Mutating a two-helix minibinder against a DUF2267 protein

The surface that this binder covers runs from the target's nonpolar N-terminal stretch, across helices bearing both greasy and charged side chains, to a loop and short helix with two arginines. The target is a DUF2267 domain-containing protein from Pseudomonadota. All structures and binding effects here are computed, and however plausible, none has been measured.

Target sequence: MTIPAPIAHTVQQTQEWLKELRDNADFETETIALSVLRVVLHQLRDRLTPEEAVQLGAQLPTMLRGVYYEGWRPARTPERIRSKDQFLEAIETKLLPRALPVERIVKDVFALLAHHCDPGEISQVIDQLPSGLKGLWPVYAVTYRARA

Starting binder: GEEILEILMELFEKALKKFEKFILEVSKIYKNGKVSEDEKKSLDEAAKKQWENIAYIEFLILEAAEEEQ

A model of the two together, with the target as the first chain:
Amino acid sequence: MTIPAPIAHTVQQTQEWLKELRDNADFETETIALSVLRVVLHQLRDRLTPEEAVQLGAQLPTMLRGVYYEGWRPARTPERIRSKDQFLEAIETKLLPRALPVERIVKDVFALLAHHCDPGEISQVIDQLPSGLKGLWPVYAVTYRARA
Amino acid sequence: GEEILEILMELFEKALKKFEKFILEVSKIYKNGKVSEDEKKSLDEAAKKQWENIAYIEFLILEAAEEEQ
């Protein structure tokens, strides 16, 4: 049986993202990369307005978008996490018992997003975040300004 | 076979769009006034049913694709 082109495409995109994250964050496997990506995406999603969270989701490969929506409690979001330390601690807790350098891997995930997603959309995501979280993004994403 | 994967992908895309519309409707409800704890619980349960369905369809797609490789 031939796998239909739209499915092959989103699977290939997902694999490319996971391989890139695995390599950049020095994870042993793509399975670990997916586990980390899931947790970080959920924490980011929960800090965005519903409109921006949906718009960011549209930037993801379709198969990852399903993962991104899992566990969402929209009546309880956006969550009030006001500091970088609180954001990182929430992620660290969700990754236990895996002891990872959480700030570094969050920066790697945010760099992955900035690399693949529309820079205007990423700029709007960054603008919604408390100032303490902006340093988790690559400098070029933080300083992006649309020319019009 | 191939028809099953096409049907599953169509269901998946429709479920994603339905969920996205639901999320935006929740946002409108909050903008129009206070939301009671009972309403929050109901909205989150409705959301849960939808992303569980999305996750299940995604699982079926991945299983069917593996069987065909």

Every mutation is in the binder. Each mutant is made from, and compared with, the baseline, meaning the best design so far.

Mutant 1. Problem: Rate Phe22 to Lys, Lys40 to Tyr and Ile61 to Leu together as positive, negative or null for predicted affinity. Solution: Strongly negative, most likely. In helix 2, Tyr40 keeps lysine's contact with the target's Ala75 but not with Arg76, and Leu61 still meets the target's Ile7. In helix 1, Lys22 loses phenylalanine's faint contact with the target's Pro74, and the binder's Val26 and Tyr30 lose a contact and a hydrogen bond nearby. Removing a like-charge pairing with Arg76 does not rescue the set.

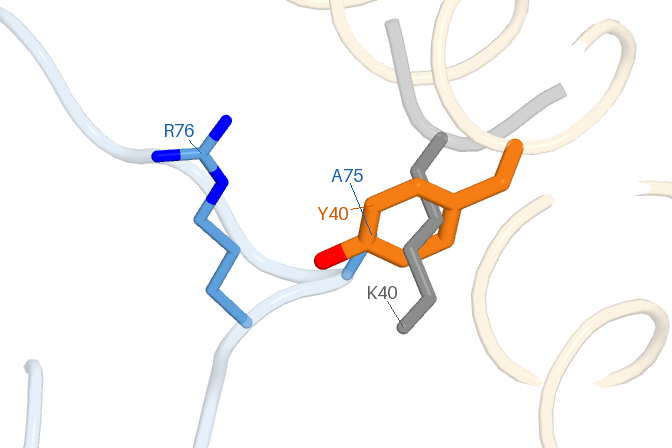
Lys40 to Tyr beside the target's Ala75 and Arg76, with the old side chain gray, the new one orange and target residues blue. Each close-up shows one of several predicted models, with close polar atoms joined by dashes; only those that persist from model to model count as bonds in the text.

Mutant 2. Problem: Is binding predicted to be tighter or looser after Glu58 to Thr? Solution: Much looser. Glu58, in helix 2, lies against the target's Met63, which the shorter threonine only grazes. Farther away, the binder's Ser27 loses its hold on the target's Pro50 and Glu51, suggesting that the whole binder shifts.

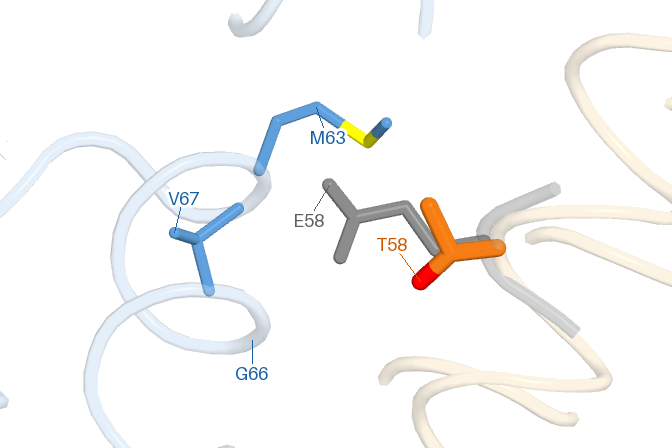
Glu58 to Thr with the target's Met63, Gly66 and Val67.

Mutant 3. Problem: Evaluate how Glu58 to Ile affects the binder. Solution: It probably underperforms the baseline by far. A greasy side chain might seem suited to the target's Met63, yet the model finds no reliable placement for this mutant. Isoleucine and threonine both branch next to the backbone and lack glutamate's charge, so helix stability, reach or charge may matter here.

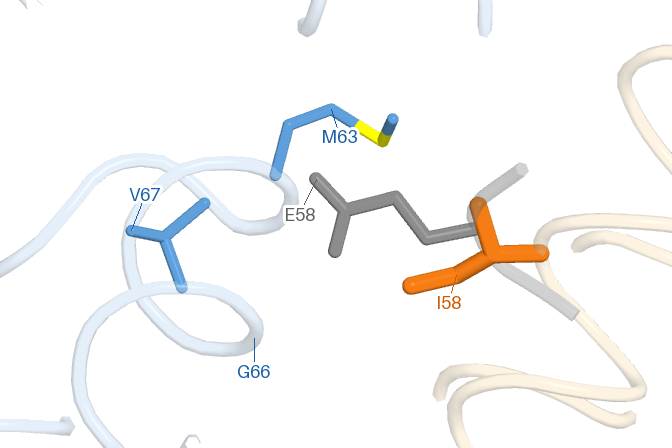
Glu58 to Ile with the target's Met63, Gly66 and Val67.

Mutant 4. Problem: Do Phe22 to Gln, Leu43 to Val and Asp44 to Ser give better predicted affinity? Solution: No, far poorer. In the baseline, Asp44 of helix 2 forms a salt bridge to the target's Arg76 and a hydrogen bond to its Ala75 backbone. Serine cannot supply that charge. Phe22 and Leu43 only brush the target but may support the binder's fold. The mutant's placement is uncertain, and the blame cannot be divided.

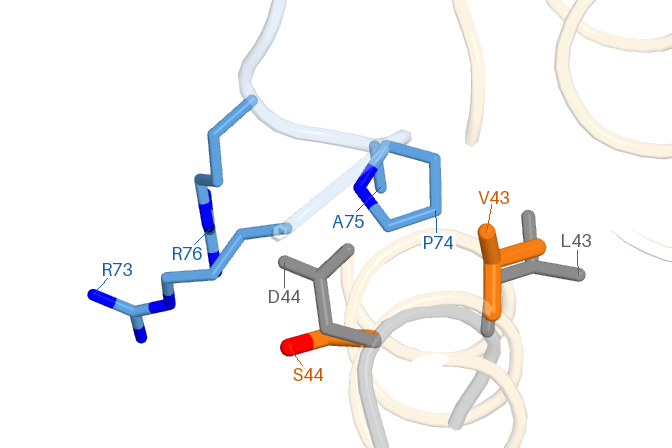
Asp44 to Ser and Leu43 to Val, laid onto the baseline's pose, with the target's Arg73, Pro74, Ala75 and Arg76.

Mutant 5. Problem: Rate Leu16 to Phe, Glu37 to Val and Glu68 to Lys for predicted affinity. Solution: Very negative, most likely. Leu16, in helix 1, normally rests on the target's Arg65 and Tyr69. In helix 2, Glu37 pairs with the target's Arg76 and Glu68 touches its Met1. Added bulk and two lost acids arrive together, and no trustworthy complex emerges to separate their effects.

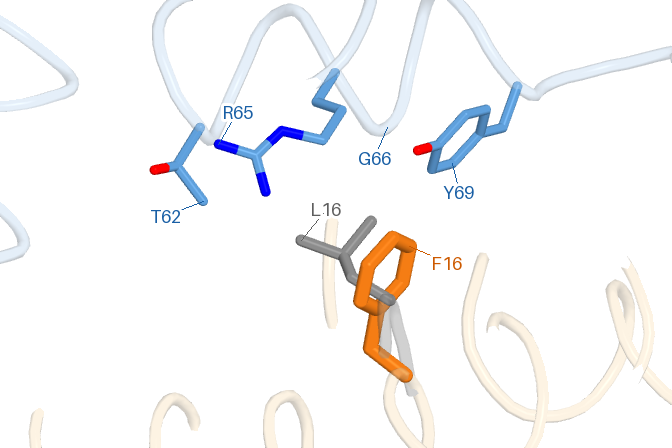
Leu16 to Phe, laid onto the baseline's pose, with the target's Thr62, Arg65, Gly66 and Tyr69.

Mutant 6. Problem: Tighter or looser predicted binding after Ile23 to Val? Solution: Tighter, and this mutant becomes the baseline. One carbon smaller, valine keeps all of this helix 1 position's partners, the target's Pro50, Val54, Trp72 and Pro74. The binder's Val26 gains the target's Ala75, while the binder's Asp44 gives up Ala75, hydrogen bond included, and settles against Arg76. The smaller side chain may sit more comfortably in this nonpolar pocket.

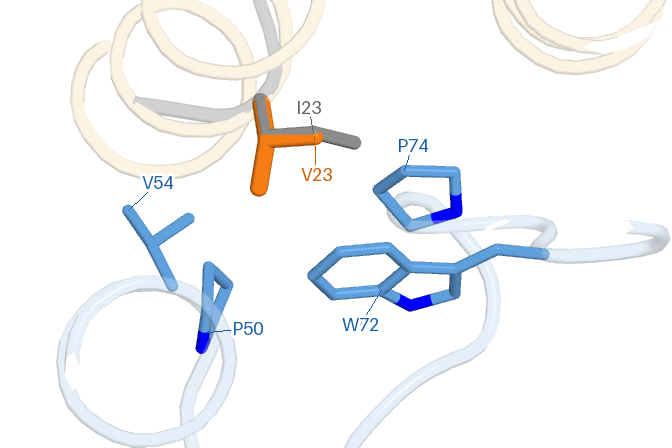
Ile23 to Val among the target's Pro50, Val54, Trp72 and Pro74.

Mutant 7. Problem: Evaluate Phe19 to Tyr, Lys31 to Gln and Ile54 to Leu. Solution: The mutant probably falls far short of the baseline. In helix 1, Phe19 lies against the target's Tyr69 and Trp72, where an added hydroxyl may be hard to bury, and Lys31 makes a salt bridge to the target's Glu51 that glutamine cannot. Ile54, in helix 2, hardly reaches the target. Without a dependable model of the complex, these explanations remain guesses.

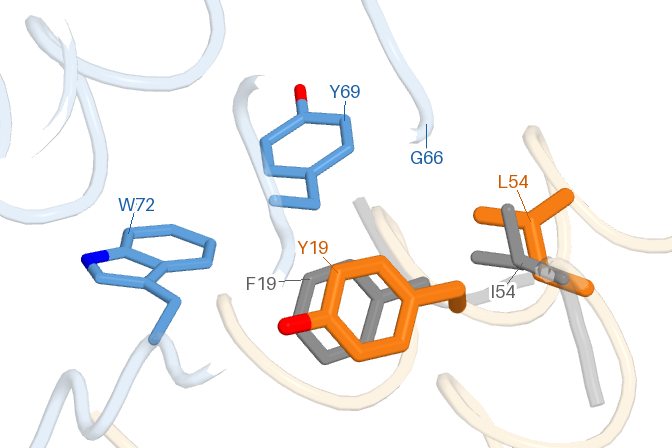
Phe19 to Tyr and Ile54 to Leu near the target's Gly66, Tyr69 and Trp72.

Mutant 8. Problem: Does Glu37 to Asp give better predicted affinity? Solution: No, about equal, so the baseline stays. The shorter acid in helix 2 loses the salt bridge to the target's Arg76, and the binder's Lys40 leaves the target's Ala75. This bridge seems dispensable, perhaps because the binder's Asp44 also pairs with Arg76.

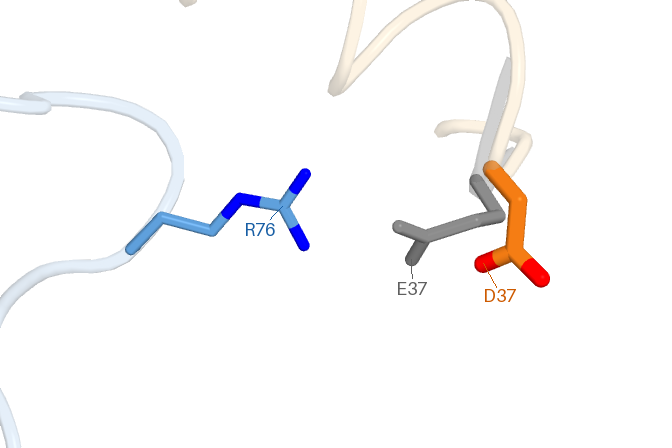
Glu37 to Asp with the target's Arg76.

Mutant 9. Problem: Rate Leu5 to His, Glu6 to Arg and Glu20 to Asp for predicted affinity. Solution: Heavily negative, most likely. All three lie in helix 1. Leu5 covers the target's nonpolar Pro4 and Ile7, an unpromising site for histidine, and Glu6 also touches Pro4. Glu20 makes a salt bridge to the target's Arg65 and a hydrogen bond to its Tyr69, which aspartate may be too short to keep. The mutant cannot be placed with assurance.

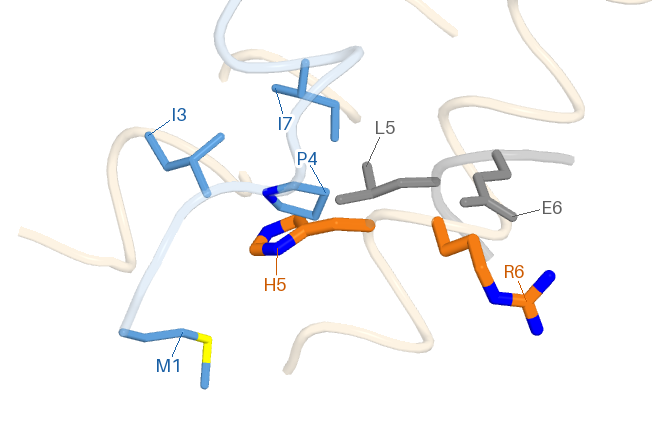
Leu5 to His and Glu6 to Arg near the target's Met1, Ile3, Pro4 and Ile7.

Mutant 10. Problem: Tighter or looser predicted binding after Leu5 to Ile, Met9 to Ile and Val23 to Leu? Solution: Far looser. These helix 1 positions stay hydrophobic, yet no convincing complex forms. The baseline's Leu5 and Met9 share the target's Ile7, and Met9 also reaches its Thr62. Two isoleucines may fit that patch badly, or leucine may crowd Val23's pocket. Shape appears to matter as well as greasiness.

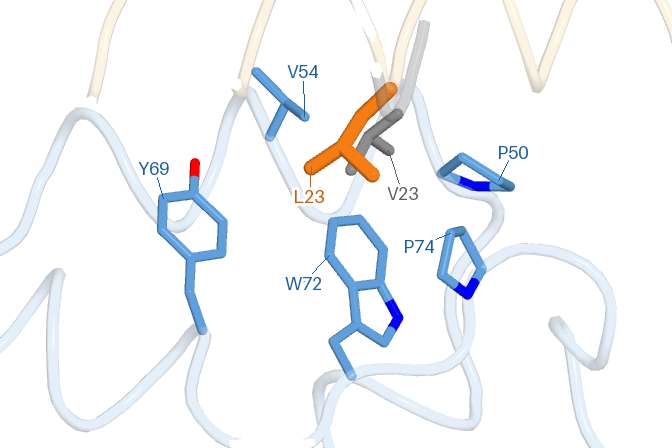
Val23 to Leu among the target's Pro50, Val54, Tyr69, Trp72 and Pro74.

Mutant 11. Problem: Evaluate Lys41 to Asp. Solution: It probably matches the baseline, and is not kept. Lys41, in helix 2, scarcely meets the target's Arg76, whereas aspartate forms a salt bridge with it. However, the binder's Ala47 and Ile61 lose the target's Pro74 and Ile7, respectively. Those losses may cancel the gain, or another bridge to this arginine may be worth little.

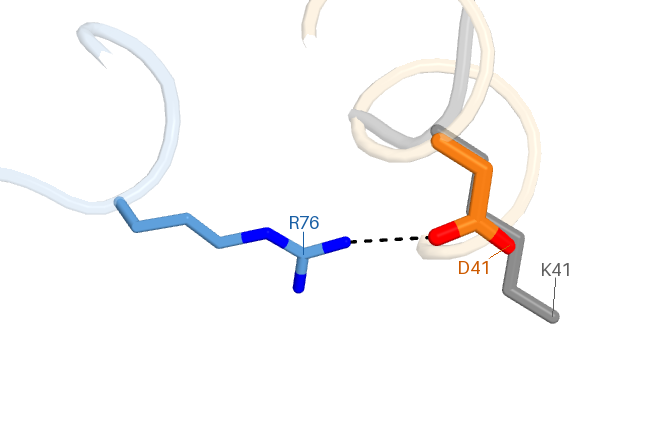
Lys41 to Asp with the target's Arg76.

Mutant 12. Problem: Does Leu16 to Phe alone give better predicted affinity? Solution: No, much poorer. Leucine fits against the target's Arg65 and Tyr69, but with phenylalanine the binder's position becomes unreliable. The rigid ring is probably too bulky here, and it could account for mutant 5 by itself.

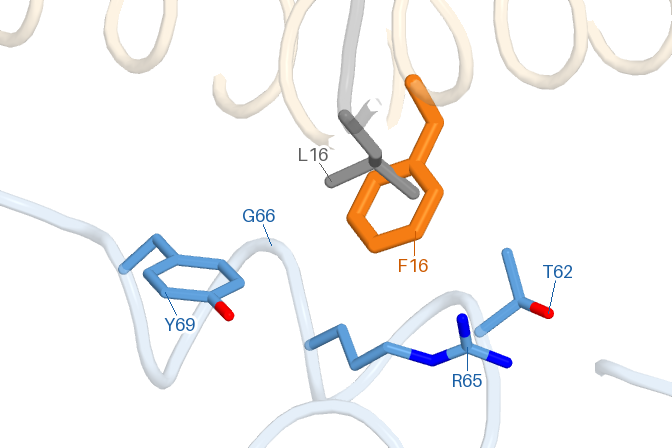
Leu16 to Phe with the target's Thr62, Arg65, Gly66 and Tyr69.

Mutant 13. Problem: Rate Trp51 to Glu for predicted affinity. Solution: Sharply negative, most likely. Trp51, in helix 2, spreads over the target's loop at Glu70, Gly71 and Trp72, and hydrogen bonds to the Trp72 backbone. Glutamate offers neither the broad ring nor its hydrogen bond donor, and may repel Glu70. No credible complex results, suggesting that the tryptophan is an anchor.

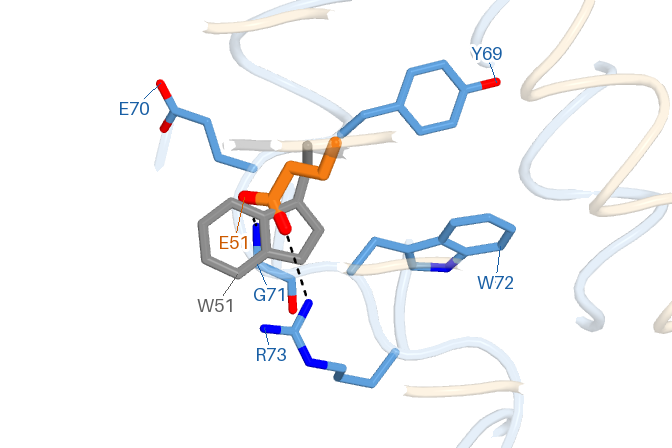
Trp51 to Glu beside the target's Tyr69 through Arg73.

Mutant 14. Problem: Tighter or looser predicted binding after Met9 to Trp, Glu37 to Asp and Ala65 to Val? Solution: Tighter, and all three enter the baseline. In helix 1, Trp9 keeps methionine's contacts with the target's Ile7 and Thr62 and adds Pro6 and Thr10. In helix 2, Val65 rests on the target's Ile3, which alanine only skimmed. Asp37 again drops the bridge to the target's Arg76. Since that mutation alone was neutral, the gain probably comes from Trp9, Val65 or both covering more surface.

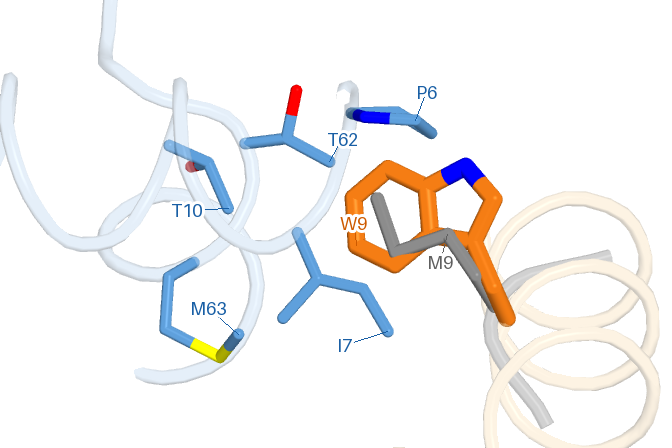
Met9 to Trp with the target's Pro6, Ile7, Thr10, Thr62 and Met63.

Mutant 15. Problem: Evaluate Lys31 to Arg, Lys41 to Asp and Asp44 to Asn. Solution: The mutant probably underperforms the baseline. Arg31 preserves the salt bridge to the target's Glu51. Asn44 loses aspartate's bridges to the target's Arg73 and Arg76 and hydrogen bonds to its Ala75 backbone, while Asp41 takes over both arginines. Meanwhile the binder's Val23 and Val26 lose the target's Val54 and Pro74, respectively. The cost may lie in this poorer packing, though no single mutation can be blamed.

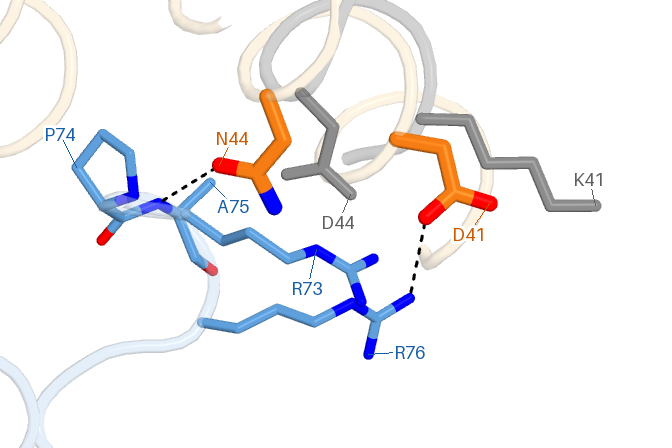
Asp44 to Asn and Lys41 to Asp with the target's Arg73, Pro74, Ala75 and Arg76.

Mutant 16. Problem: Do Leu5 to Trp, Ile61 to Met and Leu62 to Met give better predicted affinity? Solution: No, poorer. Trp5 keeps the target's Pro4 and Ile7 but trades Ile3 for Met1, and the binder's Glu6 leaves Pro4. The two helix 2 methionines retain the old contacts with the target's Ile7 and Met63. Such small differences do not clearly explain the decline.

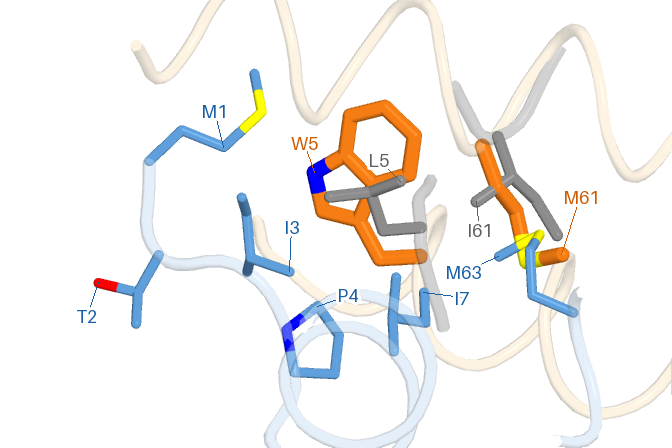
Leu5 to Trp and Ile61 to Met near the target's Met1 through Pro4, Ile7 and Met63.

The best design is mutant 14, which carries Met9 to Trp, Ile23 to Val, Glu37 to Asp and Ala65 to Val. It is predicted to bind better than the starting binder, and its interface is modelled with confidence.

Final binder: GEEILEILWELFEKALKKFEKFVLEVSKIYKNGKVSDDEKKSLDEAAKKQWENIAYIEFLILEAVEEEQ

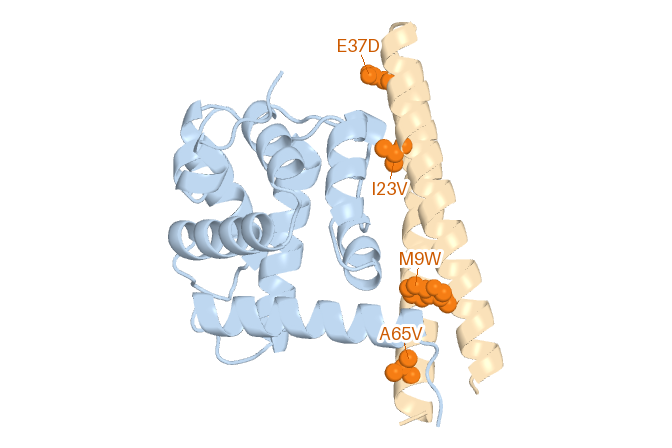
The final complex, with the target pale blue, the binder pale orange and side chains that differ from the start as orange spheres.

What does this target want? The predictions favor well-fitted nonpolar side chains: valine at binder position 23 in the pocket by the target's Pro50 and Pro74, leucine at 16 against its Tyr69, and tryptophan at 51 across its loop. Over the target's N-terminal stretch they favor Trp9 and Val65 as a pair, alongside Leu5 and Ile61. Glu58 is worth keeping beside the target's Met63.

The binder's Phe19, Glu20, Lys31 and Asp44 supply aromatic packing and complementary charge, though each was changed only alongside other mutations. The bridges to the target's Arg76 from binder positions 37 and 41 seem to matter little. The predictions argue against phenylalanine at 16, glutamate at 51, threonine or isoleucine at 58, and assuming that one hydrophobic shape can stand in for another.